# Side-chain replacements in a minibinder against a Pseudomonas ATPase

The target was a Pseudomonas ATPase, possibly a single domain of it: MDKYQKSRKDKLFKSHPLDPYAMPLRPGGKARCPQCGAAYHDGEWHWHSPTGPGHVESTVCPACRRIEDRAAAGQVRVSGRFLDSHEDEIRQLMQHTEQQEKQTHVLERLIAIDRQQNELVAMTTGTHLANRIGHELEAAYDGHCSYQYSDSEVYLSVDWHRD

The starting design was an 88-residue minibinder: GKEDIERMFYSAERALKQLAEGGTPEEQRHRIEVLIRLFKRLLEEIVKAYAAGEISKEDAEAFLERYGELLEYFIEVARRVLEEIARQ

Predicted starting complex, target first:
Amino acid sequence: MDKYQKSRKDKLFKSHPLDPYAMPLRPGGKARCPQCGAAYHDGEWHWHSPTGPGHVESTVCPACRRIEDRAAAGQVRVSGRFLDSHEDEIRQLMQHTEQQEKQTHVLERLIAIDRQQNELVAMTTGTHLANRIGHELEAAYDGHCSYQYSDSEVYLSVDWHRD
Amino acid sequence: GKEDIERMFYSAERALKQLAEGGTPEEQRHRIEVLIRLFKRLLEEIVKAYAAGEISKEDAEAFLERYGELLEYFIEVARRVLEEIARQ
Repeated sequence: MDKYQKSRKDKLFKSHPLDPYAMPLRPGGKARCPQCGAAYHDGEWHWHSPTGPGHVESTVCPACRRIEDRAAAGQVRVSGRFLDSHEDEIRQLMQHTEQQEKQTHVLERLIAIDRQQNELVAMTTGTHLANRIGHELEAAYDGHCSYQYSDSEVYLSVDWHRD
Repeated sequence: GKEDIERMFYSAERALKQLAEGGTPEEQRHRIEVLIRLFKRLLEEIVKAYAAGEISKEDAEAFLERYGELLEYFIEVARRVLEEIARQ
């Protein structure tokens, strides 16, 4: 694989986190996601349809692609004894936060909310939703919340703990 | 279609670059899991697009050759990463 070996030399100086799901759509392009209905126009994704002339391409948006691959850009890990008796409330808070966030940030979605042994783990398609969930947990239930952005990729890890 | 397949290759190539550059064991495990799903979906999309007549036989053959080369590289990088994790 000579071309992949050569590309390693070309990337000695990394200055930005990589986003494999950043889509190379031109700013004047128009597209519609067949899975969620979001529309790309004016250089951004929106819920409302494009207006004006021009072809509207059918393509899956970055959020739906991340959901299909379970490729998180954010994670909220919930732990502590409070979780054991309040899991349903915490899940509802996460889902409500998503509904509010995606009204204005179209690509911010929940991928999954999975219960593991002693933790509840939410995966999100963007960093903003993970950040918002952390703040909403603190506001509603206090506890301790920490936020850690990755240096190497577009990713936010949120850890919220309450006993 | 052909454009969606190109975008999926773009995603796979960038995700593989991230895996090759390194990270924590948890980050690297997640990246491998994502790449496994992405490679599966990419192959499915190539086959589906050809069966639906959206791409030519020549295009499908070129995509499959490219797929095979990228998959070989993924396996090599993943093997190295898993060996590193096992030493920890």

In the starting model, binder helix 1 lay along the target loop containing L18 and P20 and reached target E57, T59 and R65. Helix 2 met the target from E68 to A72, as well as R77 and E153, while helix 3 touched target Y4.

All structures and binding effects described here were computed, not measured. Each trial was compared with the parent, the best design up to that point.

## Trial 1: R31K

R31K, in binder helix 2, left predicted binding unchanged. The arginine had formed a salt bridge with target E153, whereas the lysine only rested against it, suggesting that the bridge mattered little. The parent was kept.

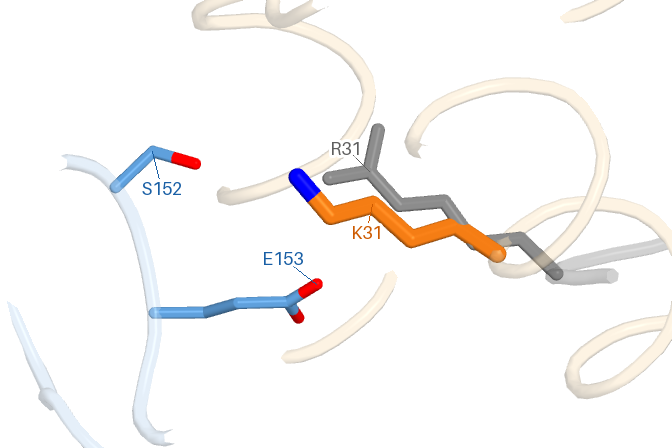
R31K near target S152 and E153, with the old side chain gray, the new one orange and target residues blue. In every panel, a dashed line is a polar contact in that particular model; the text counts only contacts that most of the models share.

## Trial 2: R31D

R31D ranked worse and was dropped. The variant could not be placed reliably on the target. Since lysine had been tolerated, a plausible cause was repulsion between the new aspartate and target E153.

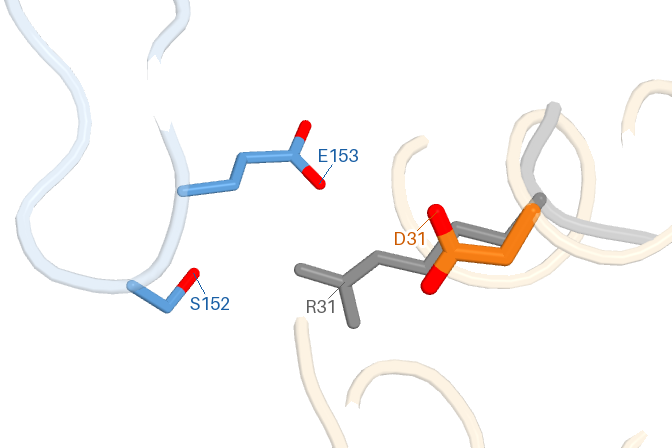
R31D laid onto the parent's pose, beside target S152 and E153.

## Trial 3: R14Y

With R14Y in helix 1, the design ranked about the same, so the parent stayed. The arginine had touched target L18 and P20 and hydrogen-bonded to the D19 backbone. Tyrosine lay along target P17 through P20, and the binder shifted. Binder L16 reached target F13 while binder R7 lost target E57 and T59, so gains and losses may have cancelled.

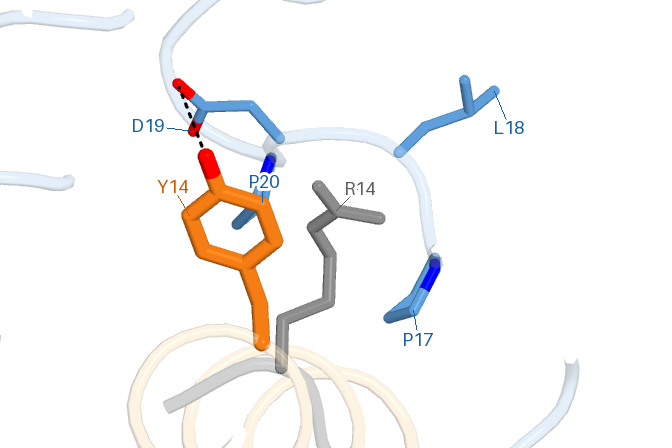
R14Y with target P17, L18, D19 and P20.

## Trial 4: Y73E

Y73E, in helix 3, made no appreciable difference to predicted affinity and was not kept. Neither side chain had a steady target contact in this pose.

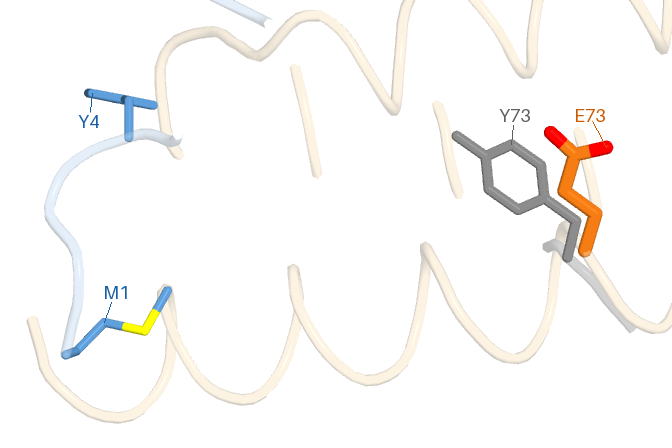
Y73E with target M1 and Y4.

## Trial 5: M8R

M8R, in helix 1, greatly improved predicted binding and was carried forward. Methionine had only grazed target R65, but arginine formed a salt bridge with target E68, and binder L38 gained contact with target Y21. The new charge pair apparently outweighed the cost of sitting near the positive target R65.

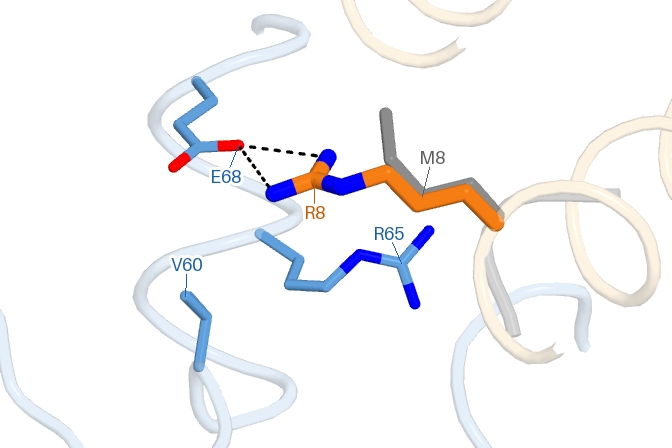
M8R with target V60, R65 and E68.

## Trial 6: R14G

R14G ranked better and became part of the parent. The arginine's packing against target L18 and P20 gave way to a hydrogen bond from the glycine backbone to target H16. The binder shifted, its Y10 also engaging H16 and its D4 pairing with target R65. Removing the side chain may have let helix 1 settle against the loop in a way that bulky arginine and tyrosine did not.

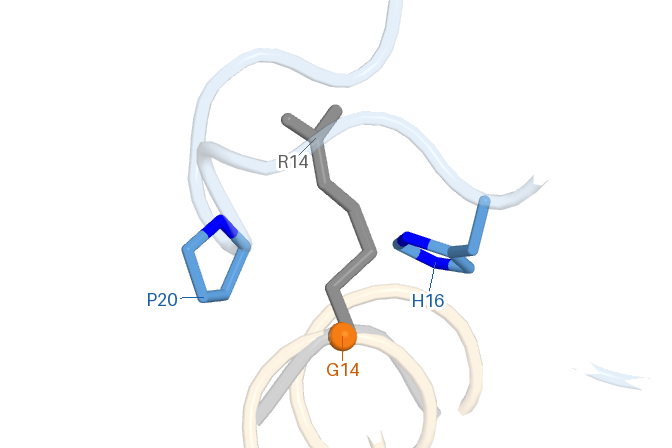
R14G with target H16 and P20, the old binder laid onto the new pose.

## Trial 7: E21K

Predicted affinity was much lower with E21K in helix 1, and the parent was retained. Glutamate had merely brushed target L18, and lysine found no steady partner, so local contacts did not explain the size of the effect. Elsewhere, binder D4 lost its bridge to target R65, and binder Y10 its backbone hydrogen bond to target H16.

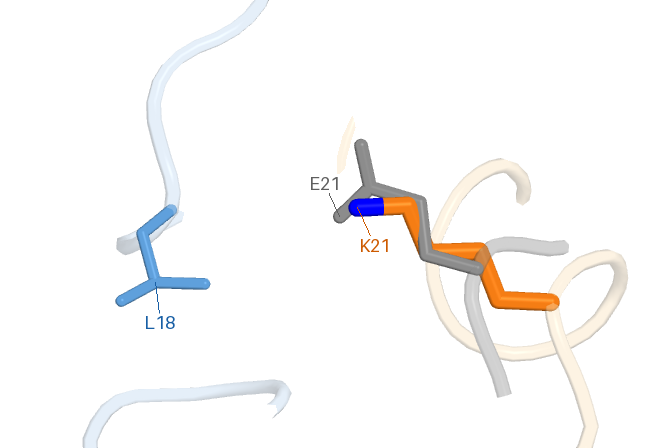
E21K with target L18.

## Trial 8: L38P

L38P ranked far worse and was discarded. Leucine had rested against target D69, and the proline variant had no dependable pose. Proline lacks the backbone NH needed for helical hydrogen bonding, so it probably distorted helix 2 as well as removing the leucine's packing.

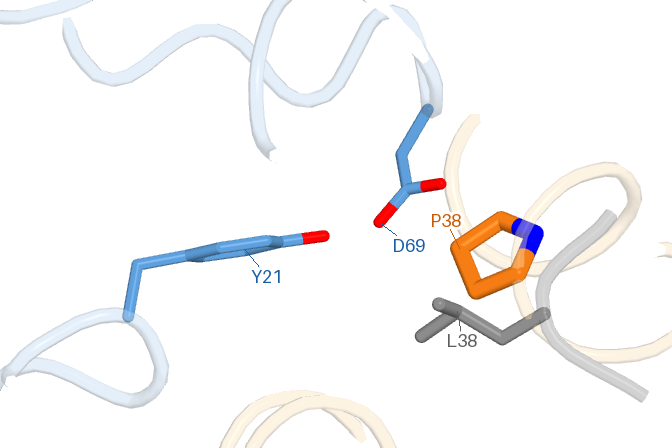
L38P with target Y21 and D69.

## Trial 9: R41H and E69W

Together, R41H in helix 2 and E69W in helix 3 sharply reduced predicted binding, and neither was kept. Binder R41 had hydrogen-bonded to the target E68 backbone and paired with target D69, whereas binder E69 had scarcely reached target K9. The variant's placement was uncertain. Losing a positive charge beside acidic residues was a likely cause, but the tryptophan could also have contributed.

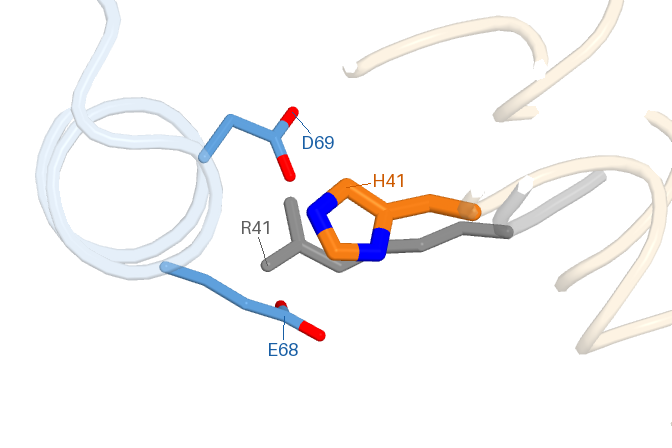
R41H with target E68 and D69.

## Trial 10: E6K

E6K, in helix 1, lowered predicted affinity and was set aside. Both side chains only skimmed target M23, which offered no direct explanation. The effect may have been indirect, since binder Y10 lost target A22 and binder R37 lost its hydrogen bond to the target D69 backbone.

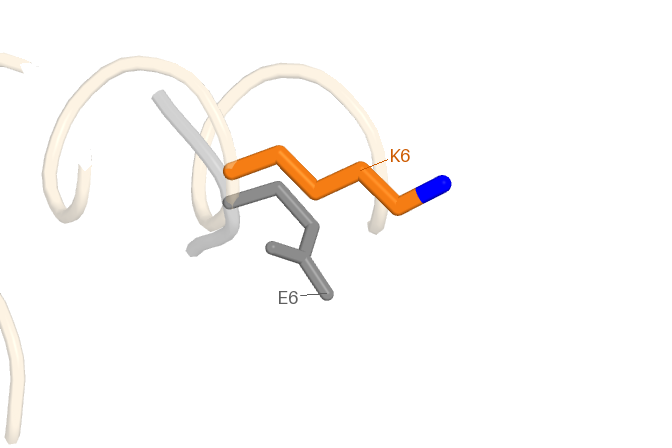
E6K, with no target residue close enough to draw.

## Trial 11: R8A and E76D

The variant carrying R8A and E76D ranked far worse, leaving the parent in place. Alanine removed the bridge from binder R8 to target E68, while position 76 in helix 3 had no steady contact before or after. Trial 5 pointed to the lost arginine as the likelier cause, although this pair did not isolate it.

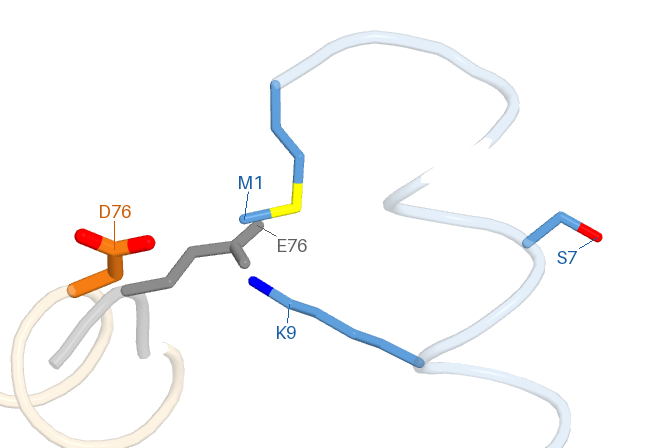
E76D with target M1, S7 and K9.

## Trial 12: A15L and E27L

A15L in helix 1 and E27L in helix 2 gave much higher predicted affinity, and both were carried forward. Binder L15 packed against target P20, which alanine had hardly reached. Binder L27 took over the glutamate's contact with target Y155, and binder R7 gained contacts with target M23 and T59. Both leucines offered nonpolar surface to a ring, a plausible benefit, but their contributions could not be separated.

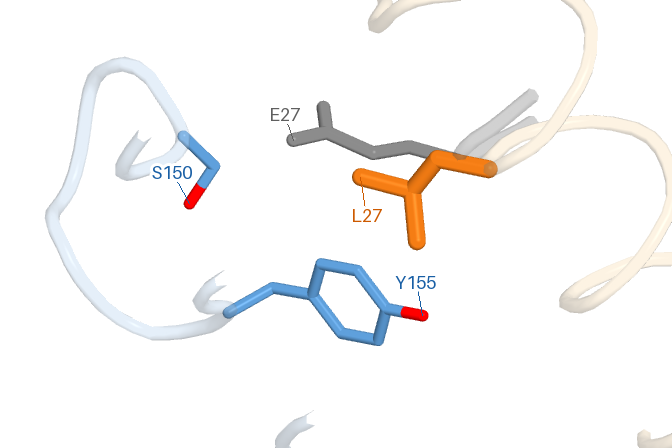
E27L with target S150 and Y155.

## Trial 13: E3G and Q18E

Predicted binding fell steeply with E3G and Q18E, both in helix 1, and the pair was dropped. Position 3 had no steady contact either way. Binder Q18 had hydrogen-bonded to the target L18 backbone and touched P20, whereas glutamate only grazed target L18 and V154. Glutamate lacks the amide's hydrogen-bond donor, which may explain the loss, though glycine could also have loosened the helix.

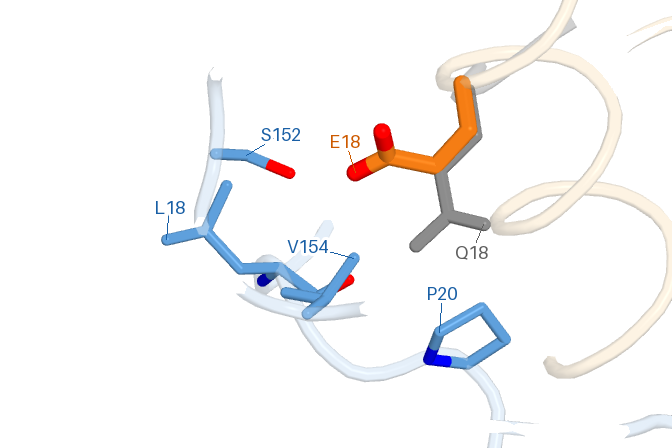
Q18E with target L18, P20, S152 and V154.

## Trial 14: S11D and L38E

S11D in helix 1 with L38E in helix 2 ranked far worse and was not adopted. Serine had hydrogen-bonded to the target P20 backbone and touched Y21, and leucine had lain against target D69. No reliable complex emerged. Added negative charge near a backbone carbonyl and an aspartate was probably unfavorable, but neither replacement could be blamed alone.

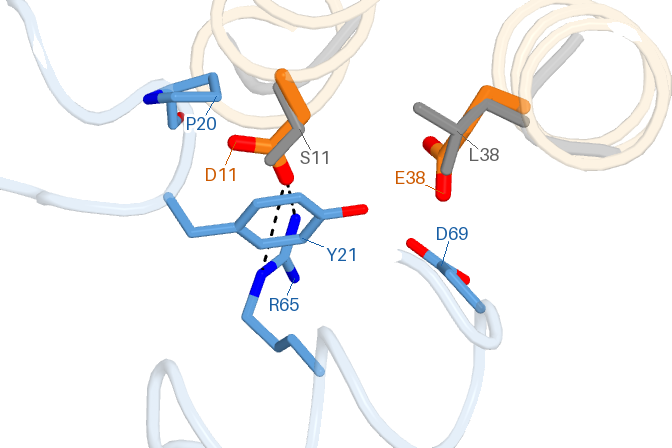
S11D and L38E with target P20, Y21, R65 and D69.

## Trial 15: S11L

S11L reduced predicted binding, so serine stayed. Leucine made contact with target P20 and Y21 but could not replace the serine's hydrogen bond. Binder D4 also lost target R65, and binder R7 lost target M23 and T59. The position appeared to suit a small, neutral hydrogen-bond donor.

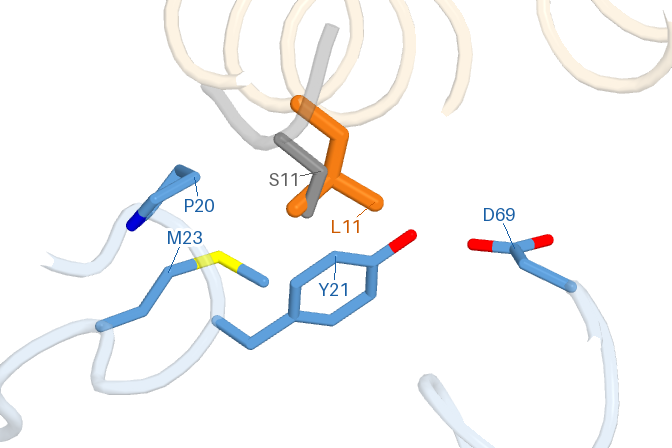
S11L with target P20, Y21, M23 and D69.

## Trial 16: E76Q

E76Q ranked level with the parent, which was retained. By this stage binder E76 had a hydrogen bond to target Q5 and a salt bridge to target R8. Glutamine kept neither, suggesting that these helix 3 contacts added little.

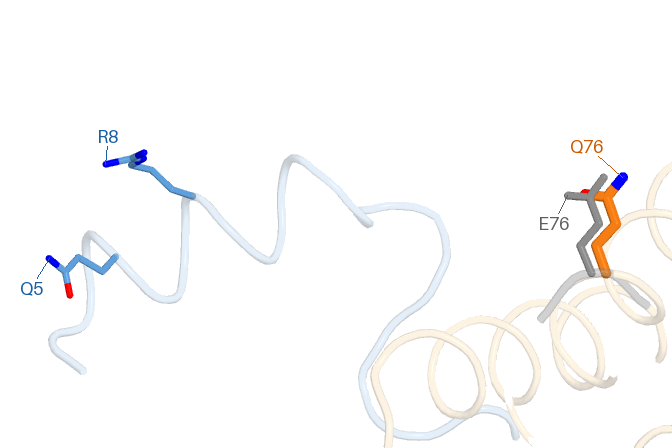
E76Q with target Q5 and R8.

## Trial 17: R31M and R41N

Predicted affinity was lower with R31M and R41N in helix 2, and neither was carried forward. Position 31 lost only a glancing contact with target V154. Binder R41 had formed a salt bridge with target E68, but the shorter, neutral asparagine hardly reached E68 or D69. That loss seemed the likelier cause, though R41 was never replaced alone.

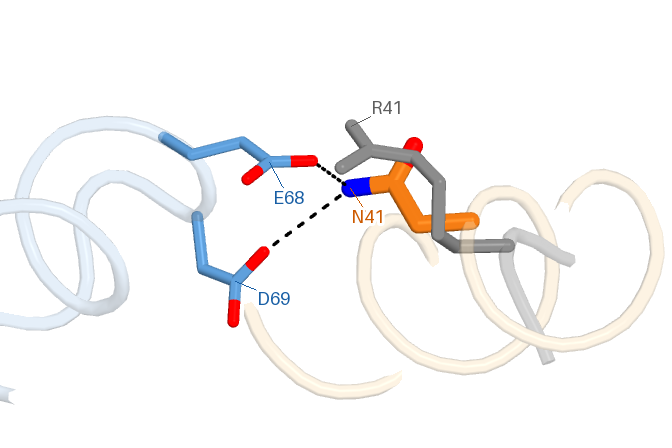
R41N with target E68 and D69.

## The design with M8R, R14G, A15L and E27L

The best design came from trial 12 and ranked far better than the start, with a confidently predicted interface: GKEDIERRFYSAEGLLKQLAEGGTPELQRHRIEVLIRLFKRLLEEIVKAYAAGEISKEDAEAFLERYGELLEYFIEVARRVLEEIARQ

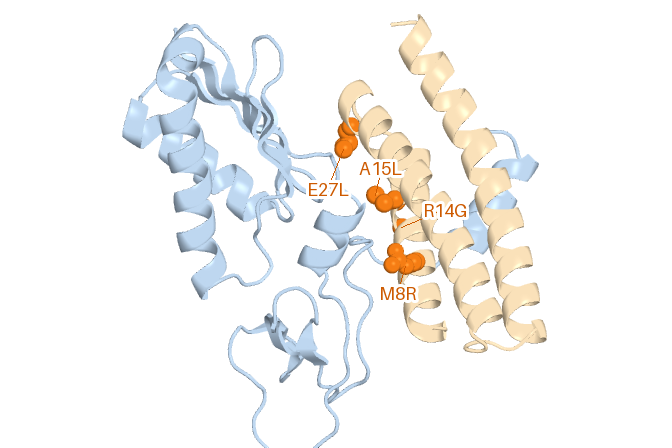
The final complex, with the target pale blue, the binder pale orange and the replacements M8R, R14G, A15L and E27L as orange spheres.

## What this target wants from a binder

Along the target loop from H16 to M23, the predictions favored a close-fitting helix 1, with Y10 spread across the loop, glycine at 14, serine at 11 and probably glutamine at 18. Leucines at binder 15 and 27, facing target P20 and Y155, were favored as a pair.

At the acidic target E68 and D69, the predictions favored long, positive side chains: arginine at binder 8 and probably at 41, with leucine at 38 alongside. Salt bridges from binder 31 and 76 appeared dispensable.

The predictions disfavored proline at binder 38, aspartate at 31, leucine at 11, acids at 11 and 38 together, and lysine in place of glutamate at 6 or 21, even though those last positions made little direct contact.